Researcher: The starting design is an 87-residue minibinder against a Paenibacillaceae RNA polymerase sequence, possibly a single domain.

Target: MKDLDLHPWLIRMSQGEEEAFQVVYEATRDHAYRFISYLAPRQQDAGDIMSEVYLELYRSVHTYDPQQNFGAWFSGLMIRQVRNWKRREWRLFRITEKLKLSTGRSADPAAERPFTALDDQLELLPLLQTLPLKLKEVIVLRYYQDCPLTEIAVLLEVPLGTVKSRHHHALKQLRRRFAEQGMEKEGDGFVY

Starting binder: GSSKIIVKLKNSIVTFTIDENGNRTLRIDLKQKDKNGEIIEGTVIFRKKPDGTLTSEGPPEEEISRSILFNMRLLKYAAFPELEKLQ

Backbone model:
């Protein structure tokens, strides 16, 4: 439940006011953290991706159209930063492995995440981590962001049929993982 | 016959049952902390009859945190795959 009307603050932020940026950050940080945590390649990356998201928000807020739903626009921004991070992580991982072999020193992993008190509320995260990013994006947008499939298609720039297919495959895969993780059978039957 | 699946998660217990008449019940027993750190316990129940009738019991969705609502929605569609076509 959000009590703050963000629209006036979004306008002021788009005009460059630093105080407005802070207000928007405080109003959105917990939501953004969970959104990013569900999508990130590794849970420990969420804090670093958060920093990239808000840096990009600051840089690009002047392009935000006030007639566009901010939640949808911001979700698109976050997804782009997760995708960028995944591409950069591939490059950094390969470079880090090469450096480890040449120097005998391991790269320090990101050991600390901001918002660690929120991690207990991510109890389905292990199941989501088994999904490809393209499937995770649809699930998180549909069920965490409450975005209709037609709007997800616009946001992800793919045909609606592709979104429907990804939605179906994501739920099917989650059903399998859910059954594998915690199955107990009672009675005569076995339900999947 | 009837069947029952119990899934124990870190902060919740999910029970899915199908009775002998095909009635399906998804029960979610969950714990969360309020803003004061006190444990709040709650139960959400979804019931689906073979004729397609779906009912729910539990706190109103606007009283449930977004992350808990996310978990409940995923479990609902995992438990009742036929609901996908309504999306």

How does the binder sit?

Modeller: Its first helix sets F70 and L74 into a hydrophobic patch around target I139 and Y143. Binder V7, V14 and L75 cover target F178, a loop meets target D120 and E123, and E84 in the second helix pairs with target R175. All structures and outcomes here come from computation, not experiment.

Researcher: What does S67->Q do in the binder's first helix?

Modeller: Predicted binding is essentially unchanged. The longer glutamine adds hydrogen bonds to target Y38 and the Q121 backbone without evident benefit, so the starting design remains the current lead.

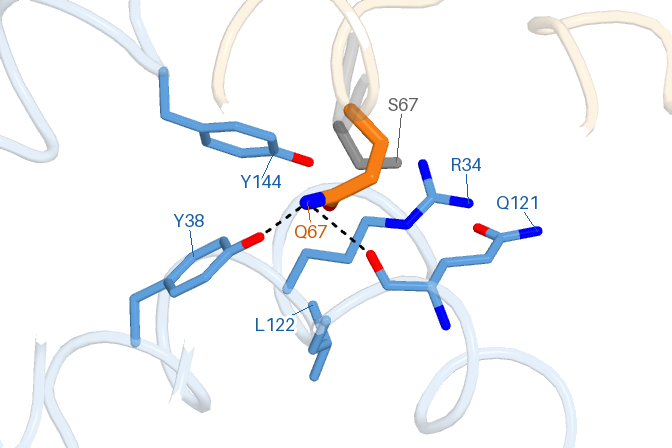
S67->Q, with the old side chain gray, the new one orange, and target residues, including Y38 and Q121, blue. These views use one predicted model apiece and draw its polar contacts as dashes; only those that persist from model to model count as bonds in the text.

Researcher: And its neighbour, R66->P?

Modeller: The calculation strongly favors this mutant, which becomes the current lead. Arginine touches target H31 and Y144 and hydrogen-bonds to the Y144 backbone, whereas proline rests against target R34. Proline may steady the start of the helix, or it may help to remove a positive charge near R34.

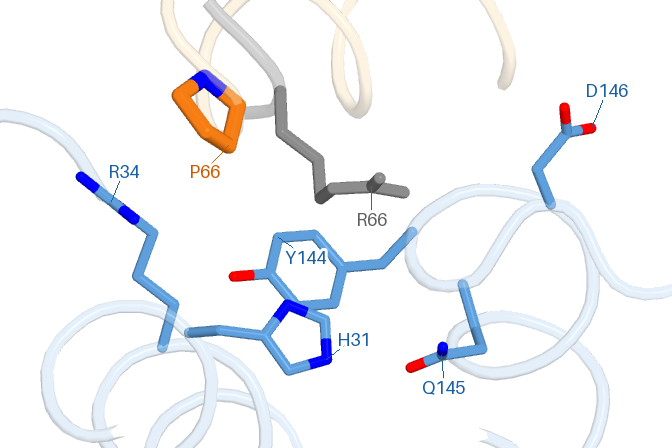
R66->P beside target H31, R34 and Y144.

Researcher: What about N11->Y + N71->L + R73->W, in the loop and first helix?

Modeller: The calculation is indifferent, so none is kept. Tyrosine loses a hydrogen bond to the target D120 backbone, and leucine touches target L124 as asparagine does. Tryptophan stays against target Y143 and D146 but gives up arginine's hydrogen bond and salt bridge. Added nonpolar surface may offset those losses.

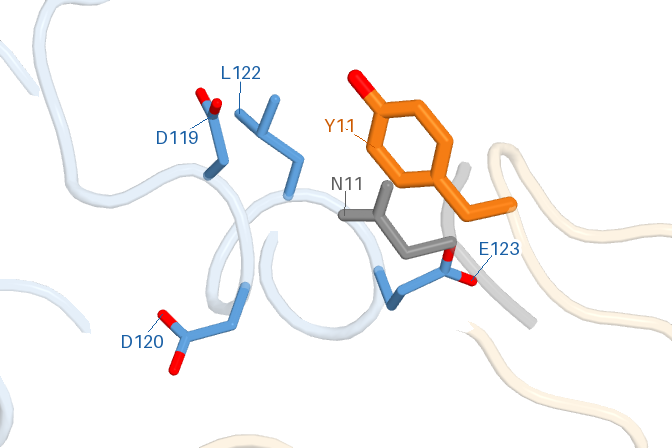
N11->Y near target D120 and E123.

Researcher: How does I6->N + P81->E + Q87->L fare?

Modeller: It is predicted to impair binding severely. In the second helix, position 81 leaves target R175, while terminal residue 87 loses its hydrogen bond to target R142 and its contacts with L149 and H167. Strand position 6 is peripheral either way. The binder also shifts, and the blame cannot be divided.

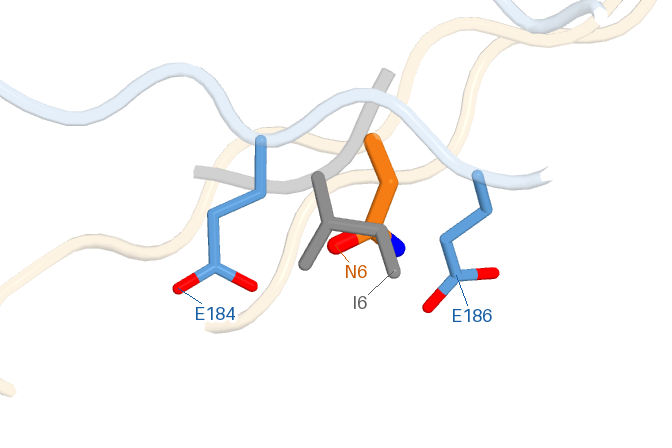
I6->N near target E184 and E186.

Researcher: What happens with A78->V, late in the first helix?

Modeller: Binding is predicted to improve, and valine joins the current lead. The backbone hydrogen bond to target R175 persists, while side-chain contact moves from target F178 to R175. The larger group plausibly fits against the nonpolar stretch of that arginine.

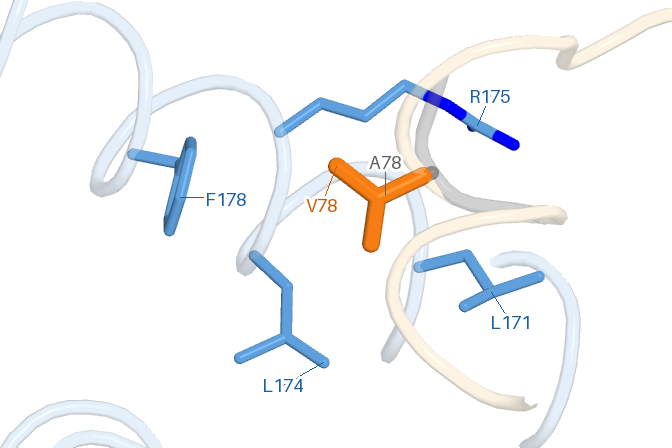
A78->V beside target L174, R175 and F178.

Researcher: And the loop substitutions L9->Y + S65->D?

Modeller: The pair is disfavored by the calculation and dropped. Tyrosine trades contact with target L124 for a hydrogen bond to Q181. Aspartate forms a salt bridge with target R34, where serine has no lasting partner. These new polar contacts leave the decline unexplained.

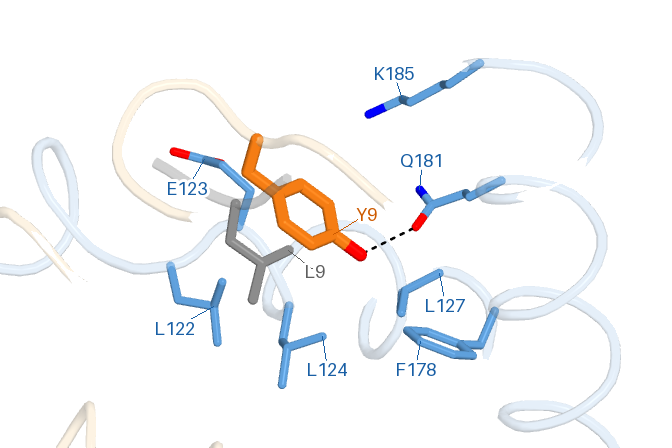
L9->Y among target E123, L124 and Q181.

Researcher: What of K8->R + V44->Y + L54->P, all in strands?

Modeller: This mutant is predicted to impair binding. None of these positions holds onto the target before or after, so the cause may be internal. Proline lacks a backbone NH and often disrupts sheets, though it is not isolated here.

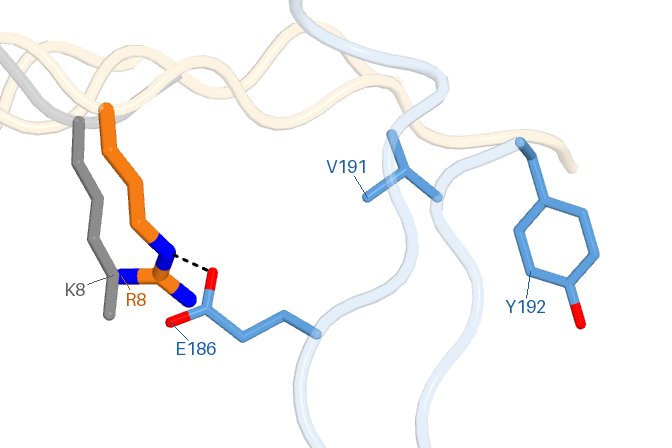
K8->R with target E186, V191 and Y192.

Researcher: How about S67->G + Y77->F in the first helix?

Modeller: The prediction hardly moves, and the current lead stands. Glycine loses serine's hydrogen bond to target R34. Phenylalanine preserves tyrosine's contacts with target Y143, L171 and R175, suggesting that the hydroxyl is dispensable.

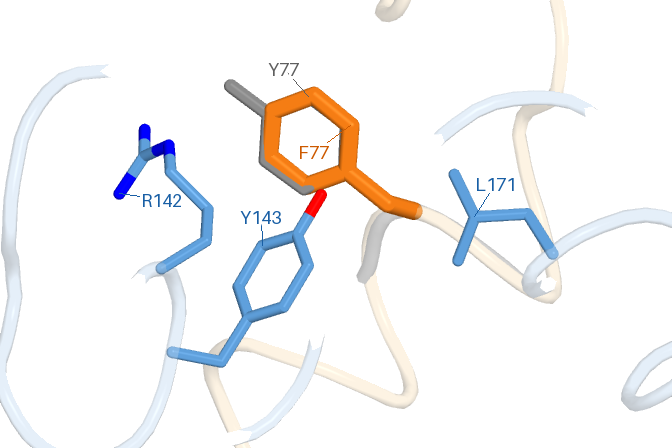
Y77->F beside target Y143 and L171.

Researcher: What does L9->Y do alone?

Modeller: It is neutral in the calculation and is not kept. Again it exchanges contact with target L124 for a hydrogen bond to Q181. The earlier pair's decline therefore seems to involve binder D65, alone or together with the tyrosine.

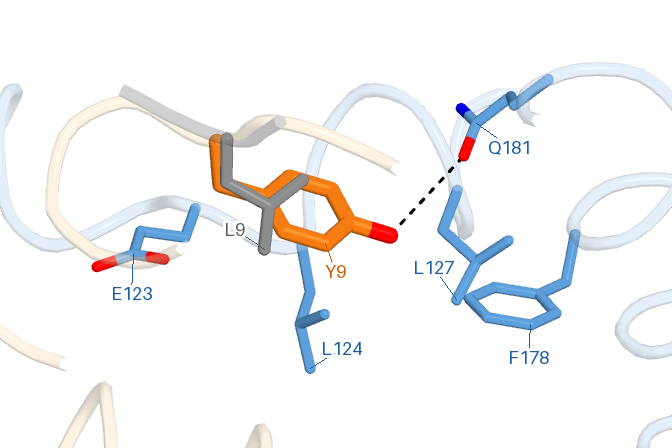
L9->Y with target E123, L124 and Q181.

Researcher: And N11->Y + F70->M + L75->V?

Modeller: The calculation heavily disfavors it. Methionine lacks the phenylalanine's contacts with target L128 and I139, and tyrosine loses the bond to the target D120 backbone. Valine still reaches target F178, but binder V14 no longer does. Removing a broad, rigid ring from the hydrophobic patch is a plausible cause, but the substitutions are not separated.

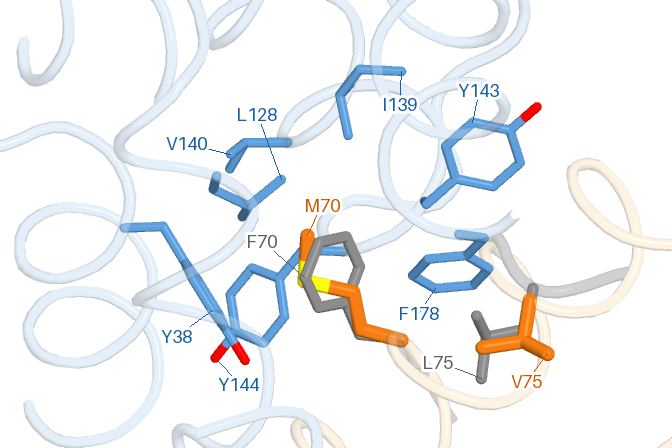
F70->M + L75->V against target Y38, L128, I139, Y143 and F178.

Researcher: What comes of K10->R + N11->R + L74->F?

Modeller: Predicted binding is greatly impaired. The binder loop loses its salt bridge and hydrogen bond to target D120. Phenylalanine keeps leucine's neighbours and also reaches target L124 and L171, yet binder P66 and S67 lose touch with target R34. The ring may be too bulky, the loop changes may be costly, or both.

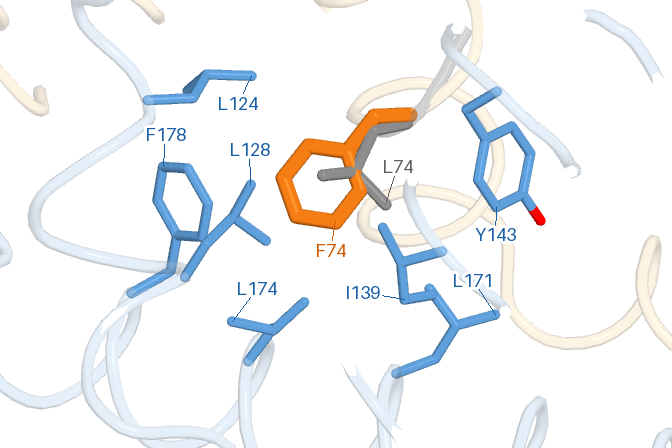
L74->F among target I139, Y143, L171 and L174.

Researcher: How does I6->V + M72->I compare, in the first strand and first helix?

Modeller: It is favored by the calculation and becomes the current lead. Position 6 only grazes target G182 and E184 with either residue, and position 72 has no persistent target partner. The contacts do not explain the gain, which might come from the binder's own packing.

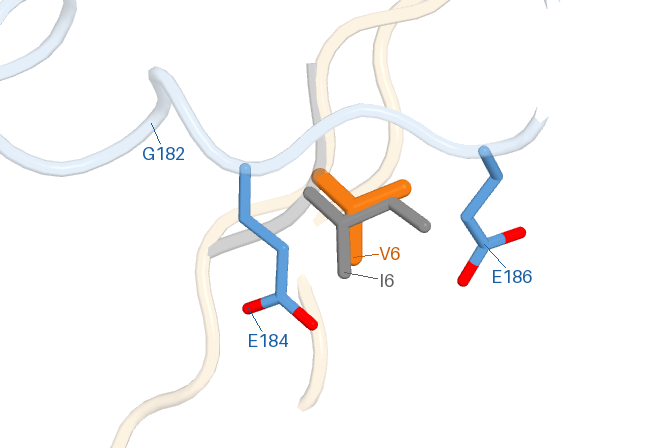
I6->V near target G182 and E184.

Researcher: What about Y77->D?

Modeller: That is predicted to impair binding, so tyrosine stays. Aspartate remains by target Y143 and L171 and even hydrogen-bonds to Y143, but the binder shifts and its L75 leaves target F178. Since phenylalanine appears tolerated, this site probably suits a ring better than a small charged group.

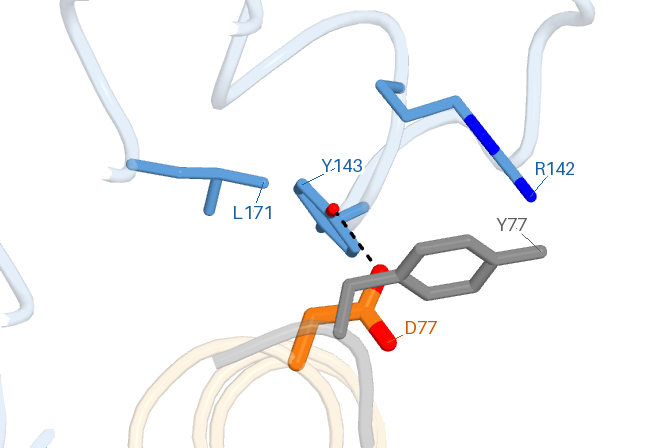
Y77->D beside target R142, Y143 and L171.

Researcher: And L9->Y + L30->F + S65->D?

Modeller: Together they are predicted to improve binding, and all three enter the current lead. Tyrosine now lies along target E123, L125 and P126 and hydrogen-bonds to Q181, while binder K10 gains bonds to the target backbone at D119 and D120. Binder D65 merely brushes target R34, and strand position 30 stays off the interface. F30 may reposition the loop from within, but this mutant also differs from the earlier disfavored pair by carrying V6 and I72.

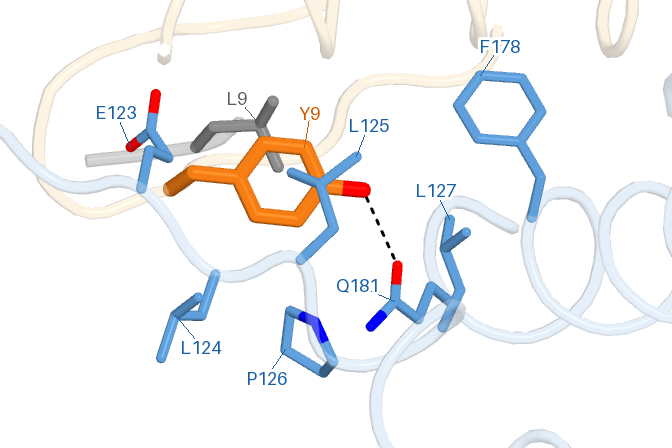
L9->Y with target E123, L125, P126 and Q181.

Researcher: What does N71->S + E84->R do, with one substitution in each helix?

Modeller: The calculation disfavors it, and it is set aside. Serine loses asparagine's hydrogen bond to the target E123 backbone. Arginine still bonds to target H168 but forfeits the salt bridge with R175, putting like charges near each other. Either change could contribute.

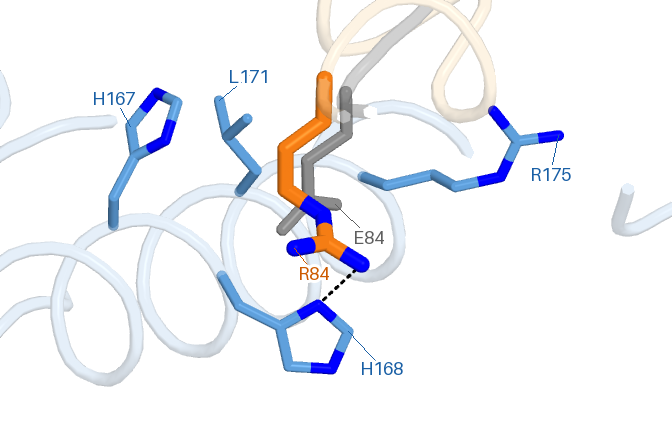
E84->R beside target H168, L171 and R175.

Researcher: Which design comes out best overall?

Modeller: The one carrying I6->V + L9->Y + L30->F + S65->D + R66->P + M72->I + A78->V. It is strongly favored over the start, and its interface is predicted with confidence.

Final binder: GSSKIVVKYKNSIVTFTIDENGNRTLRIDFKQKDKNGEIIEGTVIFRKKPDGTLTSEGPPEEEIDPSILFNIRLLKYVAFPELEKLQ

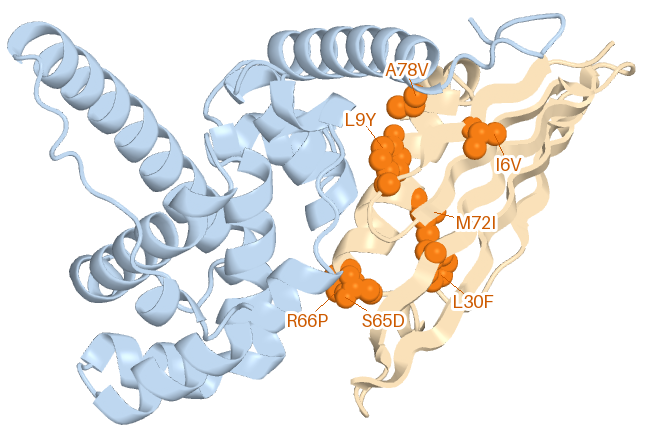
The final complex, with the target pale blue, the binder pale orange and side chains that differ from the start as orange spheres.

Researcher: So what does this target want from a binder?

Modeller: The predictions favor a hydrophobic helix face against target I139, Y143, L171 and L174: phenylalanine at binder position 70, leucine at 74, an aromatic ring at 77 and valine at 78. Nonpolar binder residues at 7, 14 and 75 cover target F178, and proline suits position 66, beside target R34. Around this core, the favored design places an acid at 84 for target R175, glutamine at 87 for target R142, and hydrogen-bonding groups at 10 to 12 and 71 for the target stretch from D119 to E123.

Single substitutions support P66 and V78 and argue against aspartate at 77. Combined mutants, less decisively, warn against losing the ring at 70, enlarging 74, reversing the charge at 84, replacing P81 and Q87, or putting proline in a strand. An extra hydrogen bond or salt bridge does not reliably improve predicted binding.